# Side-chain swaps in a nanobody against FlgN

The target was the flagellar biosynthesis protein FlgN from Clostridium.

Target sequence: MEEKIKQSLKEEIKVLKELLNLLDDQHEFISFKKTFELDKIAIDIEEKCKELAHKEMARRNLIGNTSMKEFIANTKDEELKSVYKEATDLLEEIKLQKDSNDMLIKQVISLTTNMLSILNPDRTPKTYGPYGRR

Starting nanobody, numbered sequentially along the chain: QVQLQESGGGLVQAGGSLRLSCTTSGFTQSFNIHSWFRQAPGEEREFVGRIRIIFLFARYADSVKGRFTISRDNAKNTFYLQMNSLKTEDTAVYYCAAGRRRPTIKYWGQGTQVTVSS

Modelled complex:
Amino acid sequence: MEEKIKQSLKEEIKVLKELLNLLDDQHEFISFKKTFELDKIAIDIEEKCKELAHKEMARRNLIGNTSMKEFIANTKDEELKSVYKEATDLLEEIKLQKDSNDMLIKQVISLTTNMLSILNPDRTPKTYGPYGRR
Amino acid sequence: QVQLQESGGGLVQAGGSLRLSCTTSGFTQSFNIHSWFRQAPGEEREFVGRIRIIFLFARYADSVKGRFTISRDNAKNTFYLQMNSLKTEDTAVYYCAAGRRRPTIKYWGQGTQVTVSS
Repeated sequence: MEEKIKQSLKEEIKVLKELLNLLDDQHEFISFKKTFELDKIAIDIEEKCKELAHKEMARRNLIGNTSMKEFIANTKDEELKSVYKEATDLLEEIKLQKDSNDMLIKQVISLTTNMLSILNPDRTPKTYGPYGRR
Repeated sequence: QVQLQESGGGLVQAGGSLRLSCTTSGFTQSFNIHSWFRQAPGEEREFVGRIRIIFLFARYADSVKGRFTISRDNAKNTFYLQMNSLKTEDTAVYYCAAGRRRPTIKYWGQGTQVTVSS
């Protein structure tokens, strides 16, 4: 049982690392405004997320009704504990990287919108509101 | 403040090898990505490779995969780019970069020239 779960986690870690690489590529494409690459990478990320979901389902089927936390708490296999920690650390980093990419996209969009406002200052009916002309 | 300094560039014949170094100072445990980029005259800066510090796995551009390797000296805050089987197309200024994503910050070195002669 423990060896099967350990191997399943190692396969999942490989997929997690591939997903993180795609998110790192996405971050660079946003930063350098690589539009074609951004469209393509979104598809690649979605496909990798599906692969991850399949690996996670396979692991759940192996462990059955026991939670991974409970399984890890009751094992004496130190390599299994280490592999589990690596998997959870990678997942947390993926969440953080996704949030960073989402924030960076918002910053790029906001800058573009501000530039368009400068070029066309009469675009709103509230022309003398509190935001006024500078 | 954070500083990056490249070294190890120079002139080498095609088929040869070079090892570039990137020494970081002012970094503690705050950055998580170290990268190499290059720029040939008249071209845009292009990605060469990247390593994640905590997980120590790397990604390379297709044009250099299998020939270039990024490595790290954990004790010395130094990252390396080992360049093997060099081609004249590899002639460029090579830049190291290091960054963090929360917030998004990237620091650049000043670059080191690599010239591959035929």

All structures and outcomes described here were predicted by computer, and none was measured in an experiment.

## Candidate 1: R52Y, F57E, A58N

With R52Y, F57E and A58N in CDR2, the nanobody ranked far lower than the starting design. Binder Arg52 had formed salt bridges with target Asp24 and Glu93, while Phe57 had rested against target Lys17, Leu20 and Asn21. Ala58 had only grazed the target. The candidate could not be placed reliably, but removing a positive charge and adding a negative one probably suited this acidic surface poorly.

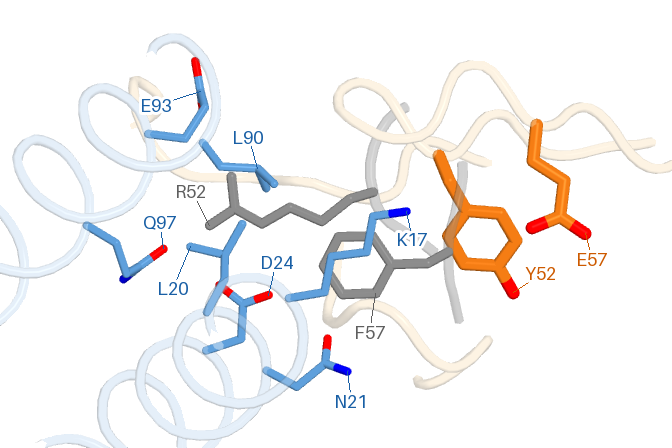
R52Y and F57E are shown with old side chains in gray, new ones in orange, and target residues, including Leu20, Asp24 and Glu93, in blue. Throughout, dashed lines are the polar contacts of just the one model drawn; the text counts only contacts that most of the models share.

## Candidate 2: R101L, R102F, T104L

The CDR3 swaps R101L, R102F and T104L were expected to give a much weaker binder than the start. Binder Arg101 had paired with target Asp24 and Glu28, Arg102 with target Glu93, and Thr104 had hydrogen-bonded to target His27 and Ser100. The hydrophobic replacements found some packing in a shifted pose, which apparently could not make up for the lost salt bridges.

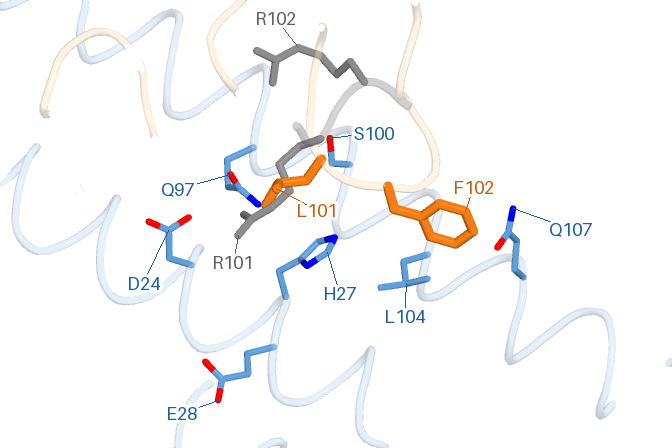
R101L and R102F appear with target Asp24, His27, Glu28 and Leu104.

## Candidate 3: N32R, R52Y, F55N

Combining N32R, R52Y and F55N left the nanobody ranked far below the start. Binder Asn32, in CDR1, had made little contact, but Phe55 had covered target Leu20, Asp89, Leu90 and Glu93. No dependable pose emerged. Losing that ring, the charge of binder Arg52, or both could explain the result.

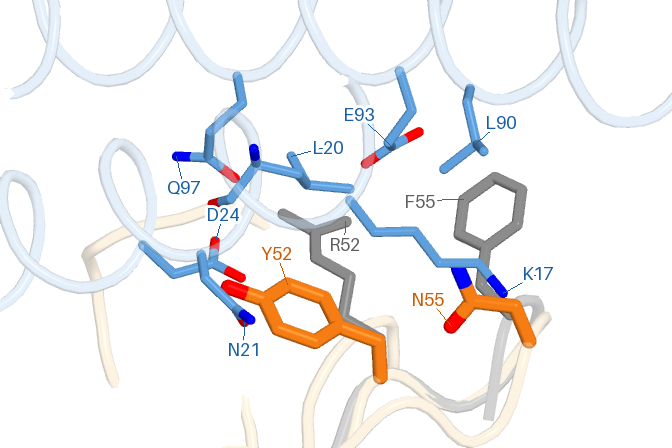
R52Y and F55N are laid onto the earlier design's pose, beside target Leu20, Asp24, Leu90 and Glu93.

## Candidate 4: F57L, G99F, T104L

The candidate carrying F57L, G99F and T104L ranked higher and became the best design so far. Binder Leu57 kept the packing against target Lys17 and Leu20, and Phe99 just reached target Glu28. Binder Leu104 traded threonine's hydrogen bonds for packing against target His27 and the target's own Leu104. Added nonpolar contact may have outweighed the losses, which included a salt bridge from binder Lys106 to target Glu28, but no single swap could be credited.

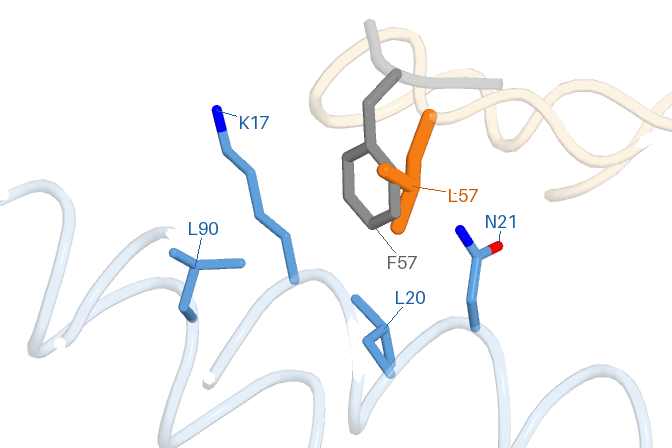
F57L is shown with target Lys17, Leu20, Asn21 and Leu90.

## Candidate 5: R50G, R59L, F99H

Adding R50G, R59L and F99H to candidate 4 lowered the ranking sharply. In CDR2, binder Arg50 had formed salt bridges with target Asp24 and Asp25, and Arg59 another with target Asp25, whereas Phe99 had hardly touched the target. The new pose was too uncertain to interpret, but glycine and leucine cannot pair with carboxylates, a likely reason for the drop.

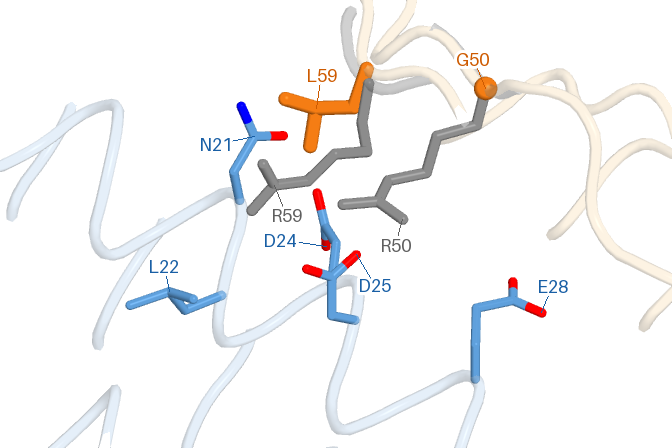
R50G and R59L are laid onto the earlier design's pose, near target Asn21, Asp24 and Asp25.

## Candidate 6: P103E

P103E alone was expected to make a stronger binder than candidate 4 and was carried forward. Binder Pro103 had made no consistent contact, while Glu103 formed a backbone hydrogen bond with target His27. Nearby, binder Phe99 gained packing against target His27, and Arg101 against target Leu96. Replacing proline frees a backbone NH and relaxes the chain, which may have let CDR3 settle against the target's helices.

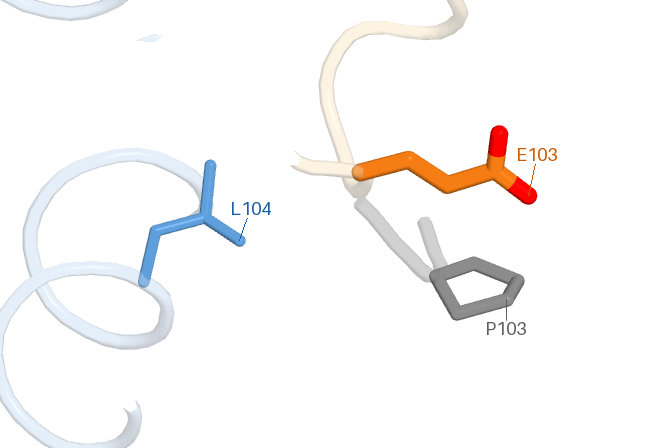
P103E is shown near target Leu104, with the old binder laid onto the new pose.

## Candidate 7: I33V, F99W

With I33V and F99W, the nanobody ranked above candidate 6 and became the best design so far. In CDR1, the shorter Val33 largely withdrew from target Asp24. Binder Trp99 spread across target Asp24, His27 and Gln97, where phenylalanine had packed only against the histidine. Valine may have made room for the larger ring, although the pair was not separated here.

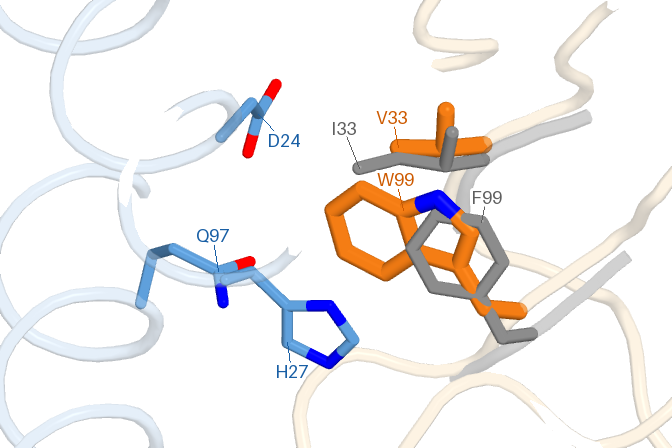
F99W and I33V appear with target Asp24, His27 and Gln97.

## Candidate 8: I105P

I105P ranked lower than candidate 7. Binder Ile105 had both packed against target Ser31 and hydrogen-bonded to it through the backbone. Pro105 kept no lasting contact, plausibly because proline lacks an amide hydrogen and restricts the shape of the loop.

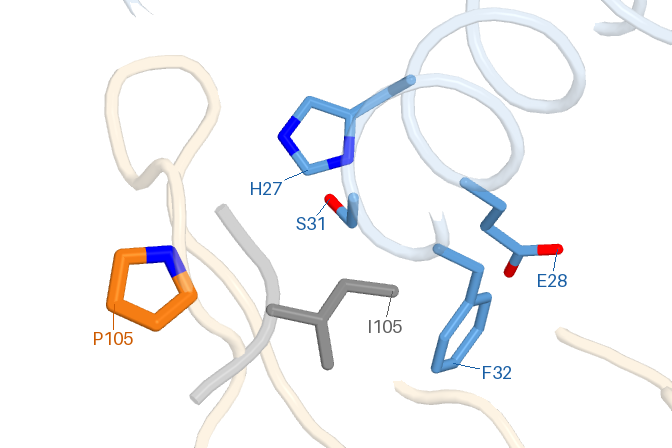
I105P is shown with target His27, Glu28, Ser31 and Phe32.

## Candidate 9: E103D

E103D left the ranking essentially unchanged, so binder Glu103 was retained. Aspartate made the same backbone hydrogen bond to target His27, suggesting that the main chain mattered more here than side-chain length.

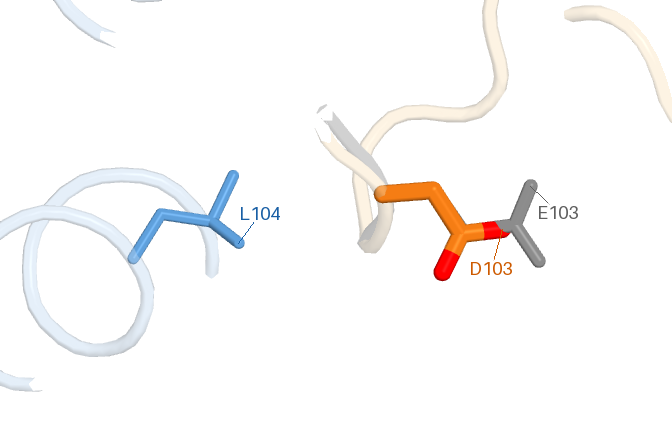
E103D is shown near target Leu104.

## Candidate 10: R50K, R59K

The R50K and R59K candidate was expected to be a far weaker binder than the best design so far. Both lysines still paired with target Asp25. However, binder position 50 lost its salt bridge to target Asp24 and its hydrogen bond to the backbone of target Asn21, and both positions lost packing. Charge alone seemed insufficient: arginine's broad guanidinium group can engage several partners more readily than lysine's amine.

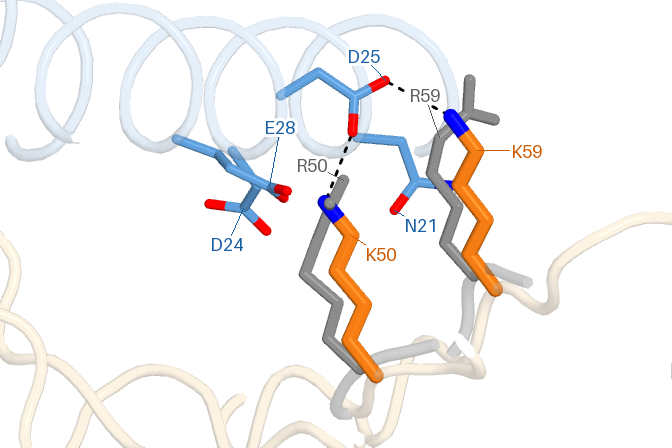
R50K and R59K appear with target Asn21, Asp24, Asp25 and Glu28.

## Candidate 11: W99L

W99L lowered the ranking relative to candidate 7. Binder Leu99 still lay against target His27 but no longer covered target Asp24 or Gln97. New contacts elsewhere, including a salt bridge from binder Arg101 to target Glu92, did not compensate. This isolated swap suggested that the breadth of the indole ring was useful.

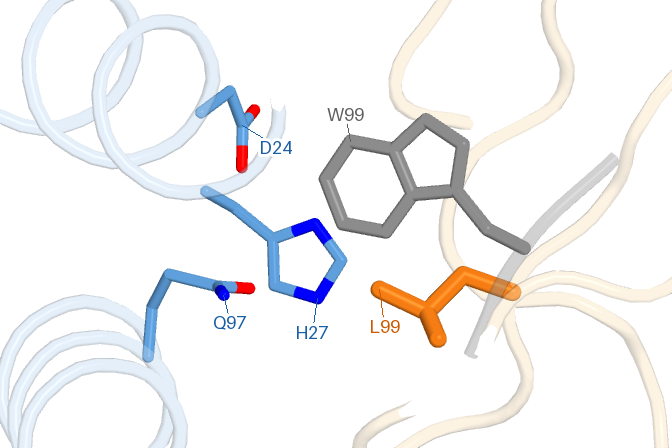
W99L is shown with target Asp24, His27 and Gln97.

## Candidate 12: W99N, R100V, R102F

Together, W99N, R100V and R102F were expected to give a weaker binder than candidate 7. Binder Arg100 and Arg102 had only brushed the target. Val100 made no stable contact, while Phe102 gained packing against target Asp99, Ser100 and Met103. Binder Asn99, however, retained only target His27 of tryptophan's three partners, a loss that may have outweighed that gain.

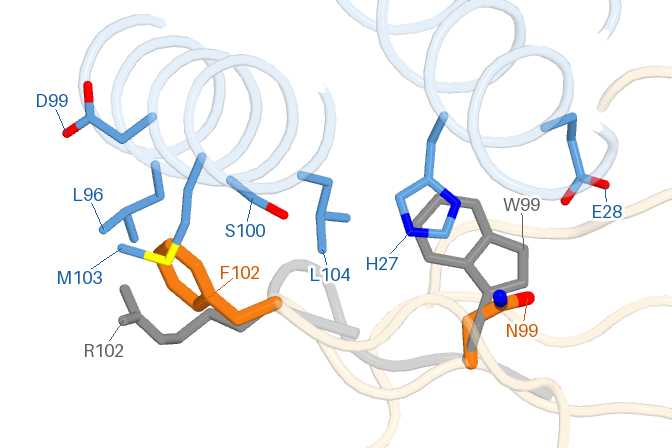
R102F and W99N appear with target His27, Asp99, Ser100 and Met103.

## Candidate 13: R100V, I105P

Pairing R100V with I105P gave a candidate that ranked below the best design so far. Binder Val100 grazed target His27, as arginine had. This time Pro105 packed against target His27 and Ser31, but the backbone hydrogen bond to that serine was again absent. Both Pro105 candidates thus pointed to the value of this bond.

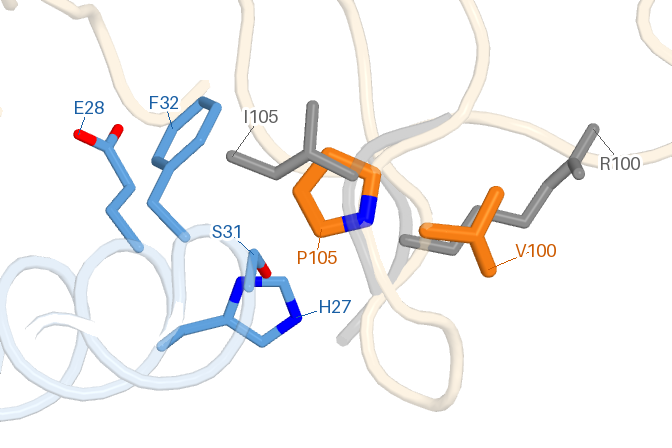
I105P and R100V are shown with target His27, Glu28, Ser31 and Phe32.

## Candidate 14: L57A, L104G

With L57A and L104G, the nanobody ranked far lower than candidate 7. Binder Ala57 lost the packing against target Lys17, Leu20 and Asn21. Binder Leu104 had nestled against target Ile30, Ser31 and Leu104, whereas glycine made only glancing contacts. Stripping nonpolar bulk from two separate patches probably caused the drop, though the share of each remained unknown.

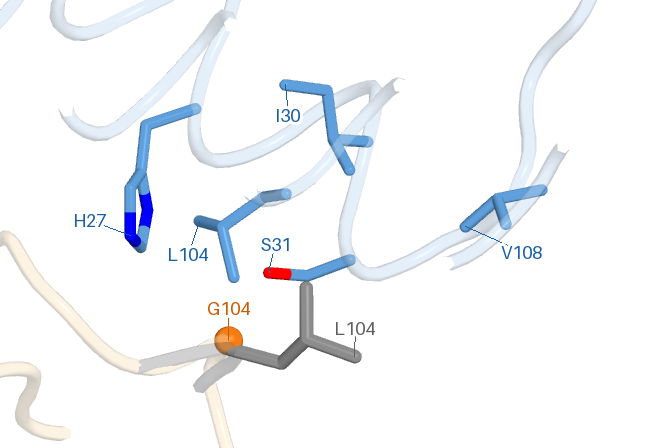
L104G is shown with target His27, Ile30, Ser31, Leu104 and Val108.

## Candidate 15: R52H, L57S, E103N

R52H, L57S and E103N were expected to produce a much weaker binder than candidate 7. Binder His52 offered a hydrogen bond to target Asp24 in place of arginine's salt bridges to target Asp24 and Glu93. Neither Ser57 nor Asn103 stayed in contact with the target. Lost charge pairing, packing and backbone bonding could all have contributed.

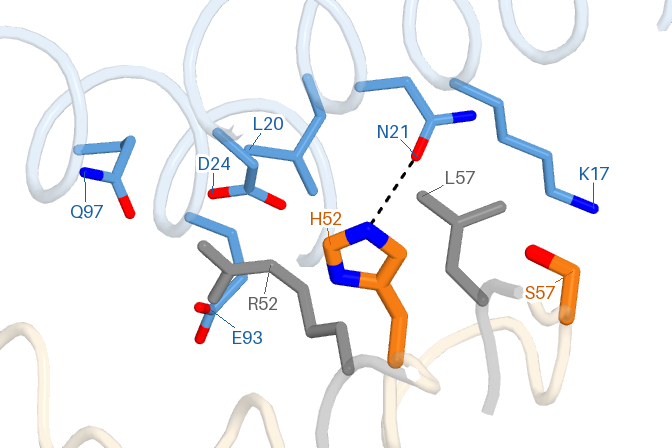
R52H and L57S appear with target Lys17, Leu20, Asp24 and Glu93.

## The final design: I33V, F57L, G99W, P103E, T104L

Candidate 7 was the best overall and was expected to be a far stronger binder than the starting nanobody.

Final sequence: QVQLQESGGGLVQAGGSLRLSCTTSGFTQSFNVHSWFRQAPGEEREFVGRIRIIFLLARYADSVKGRFTISRDNAKNTFYLQMNSLKTEDTAVYYCAAWRRRELIKYWGQGTQVTVSS

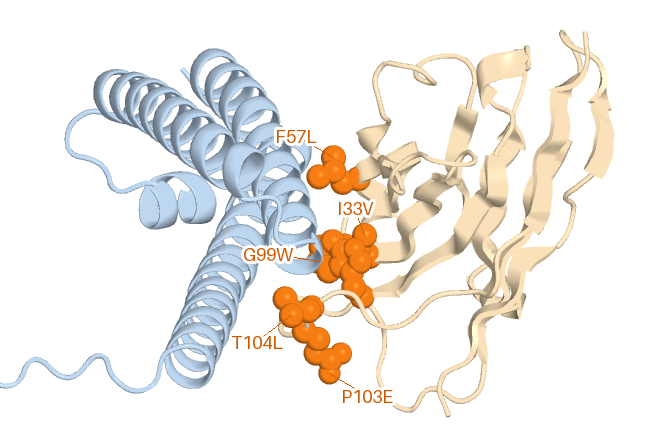
The final complex is shown with the target in pale blue, the binder in pale orange and the side chains that differ from the start as orange spheres.

## What the predictions favored

In CDR2, the predictions favored arginines at binder positions 50, 52 and 59, facing target Asp24, Asp25 and Glu93. Beside them, the hydrophobic Phe55 covered target Leu90, and Leu57 covered target Leu20.

In CDR3, they favored a broad aromatic side chain at binder position 99, spanning target Asp24, His27 and Gln97. The best design also had Arg101 paired with target Glu93, and a leucine at position 104 against target Ile30 and Leu104. Binder positions 103 and 105 appeared to need backbones free to hydrogen-bond to target His27 and Ser31, with glutamate and aspartate serving about equally at 103.

The swaps to avoid were those that replaced the interface arginines (even with lysine at 50 and 59), shrank Trp99, put small or polar residues at 55, 57 or 104, or placed proline at 103 or 105. The evidence was most direct at binder positions 99, 103 and 105, since the others were changed only in combination.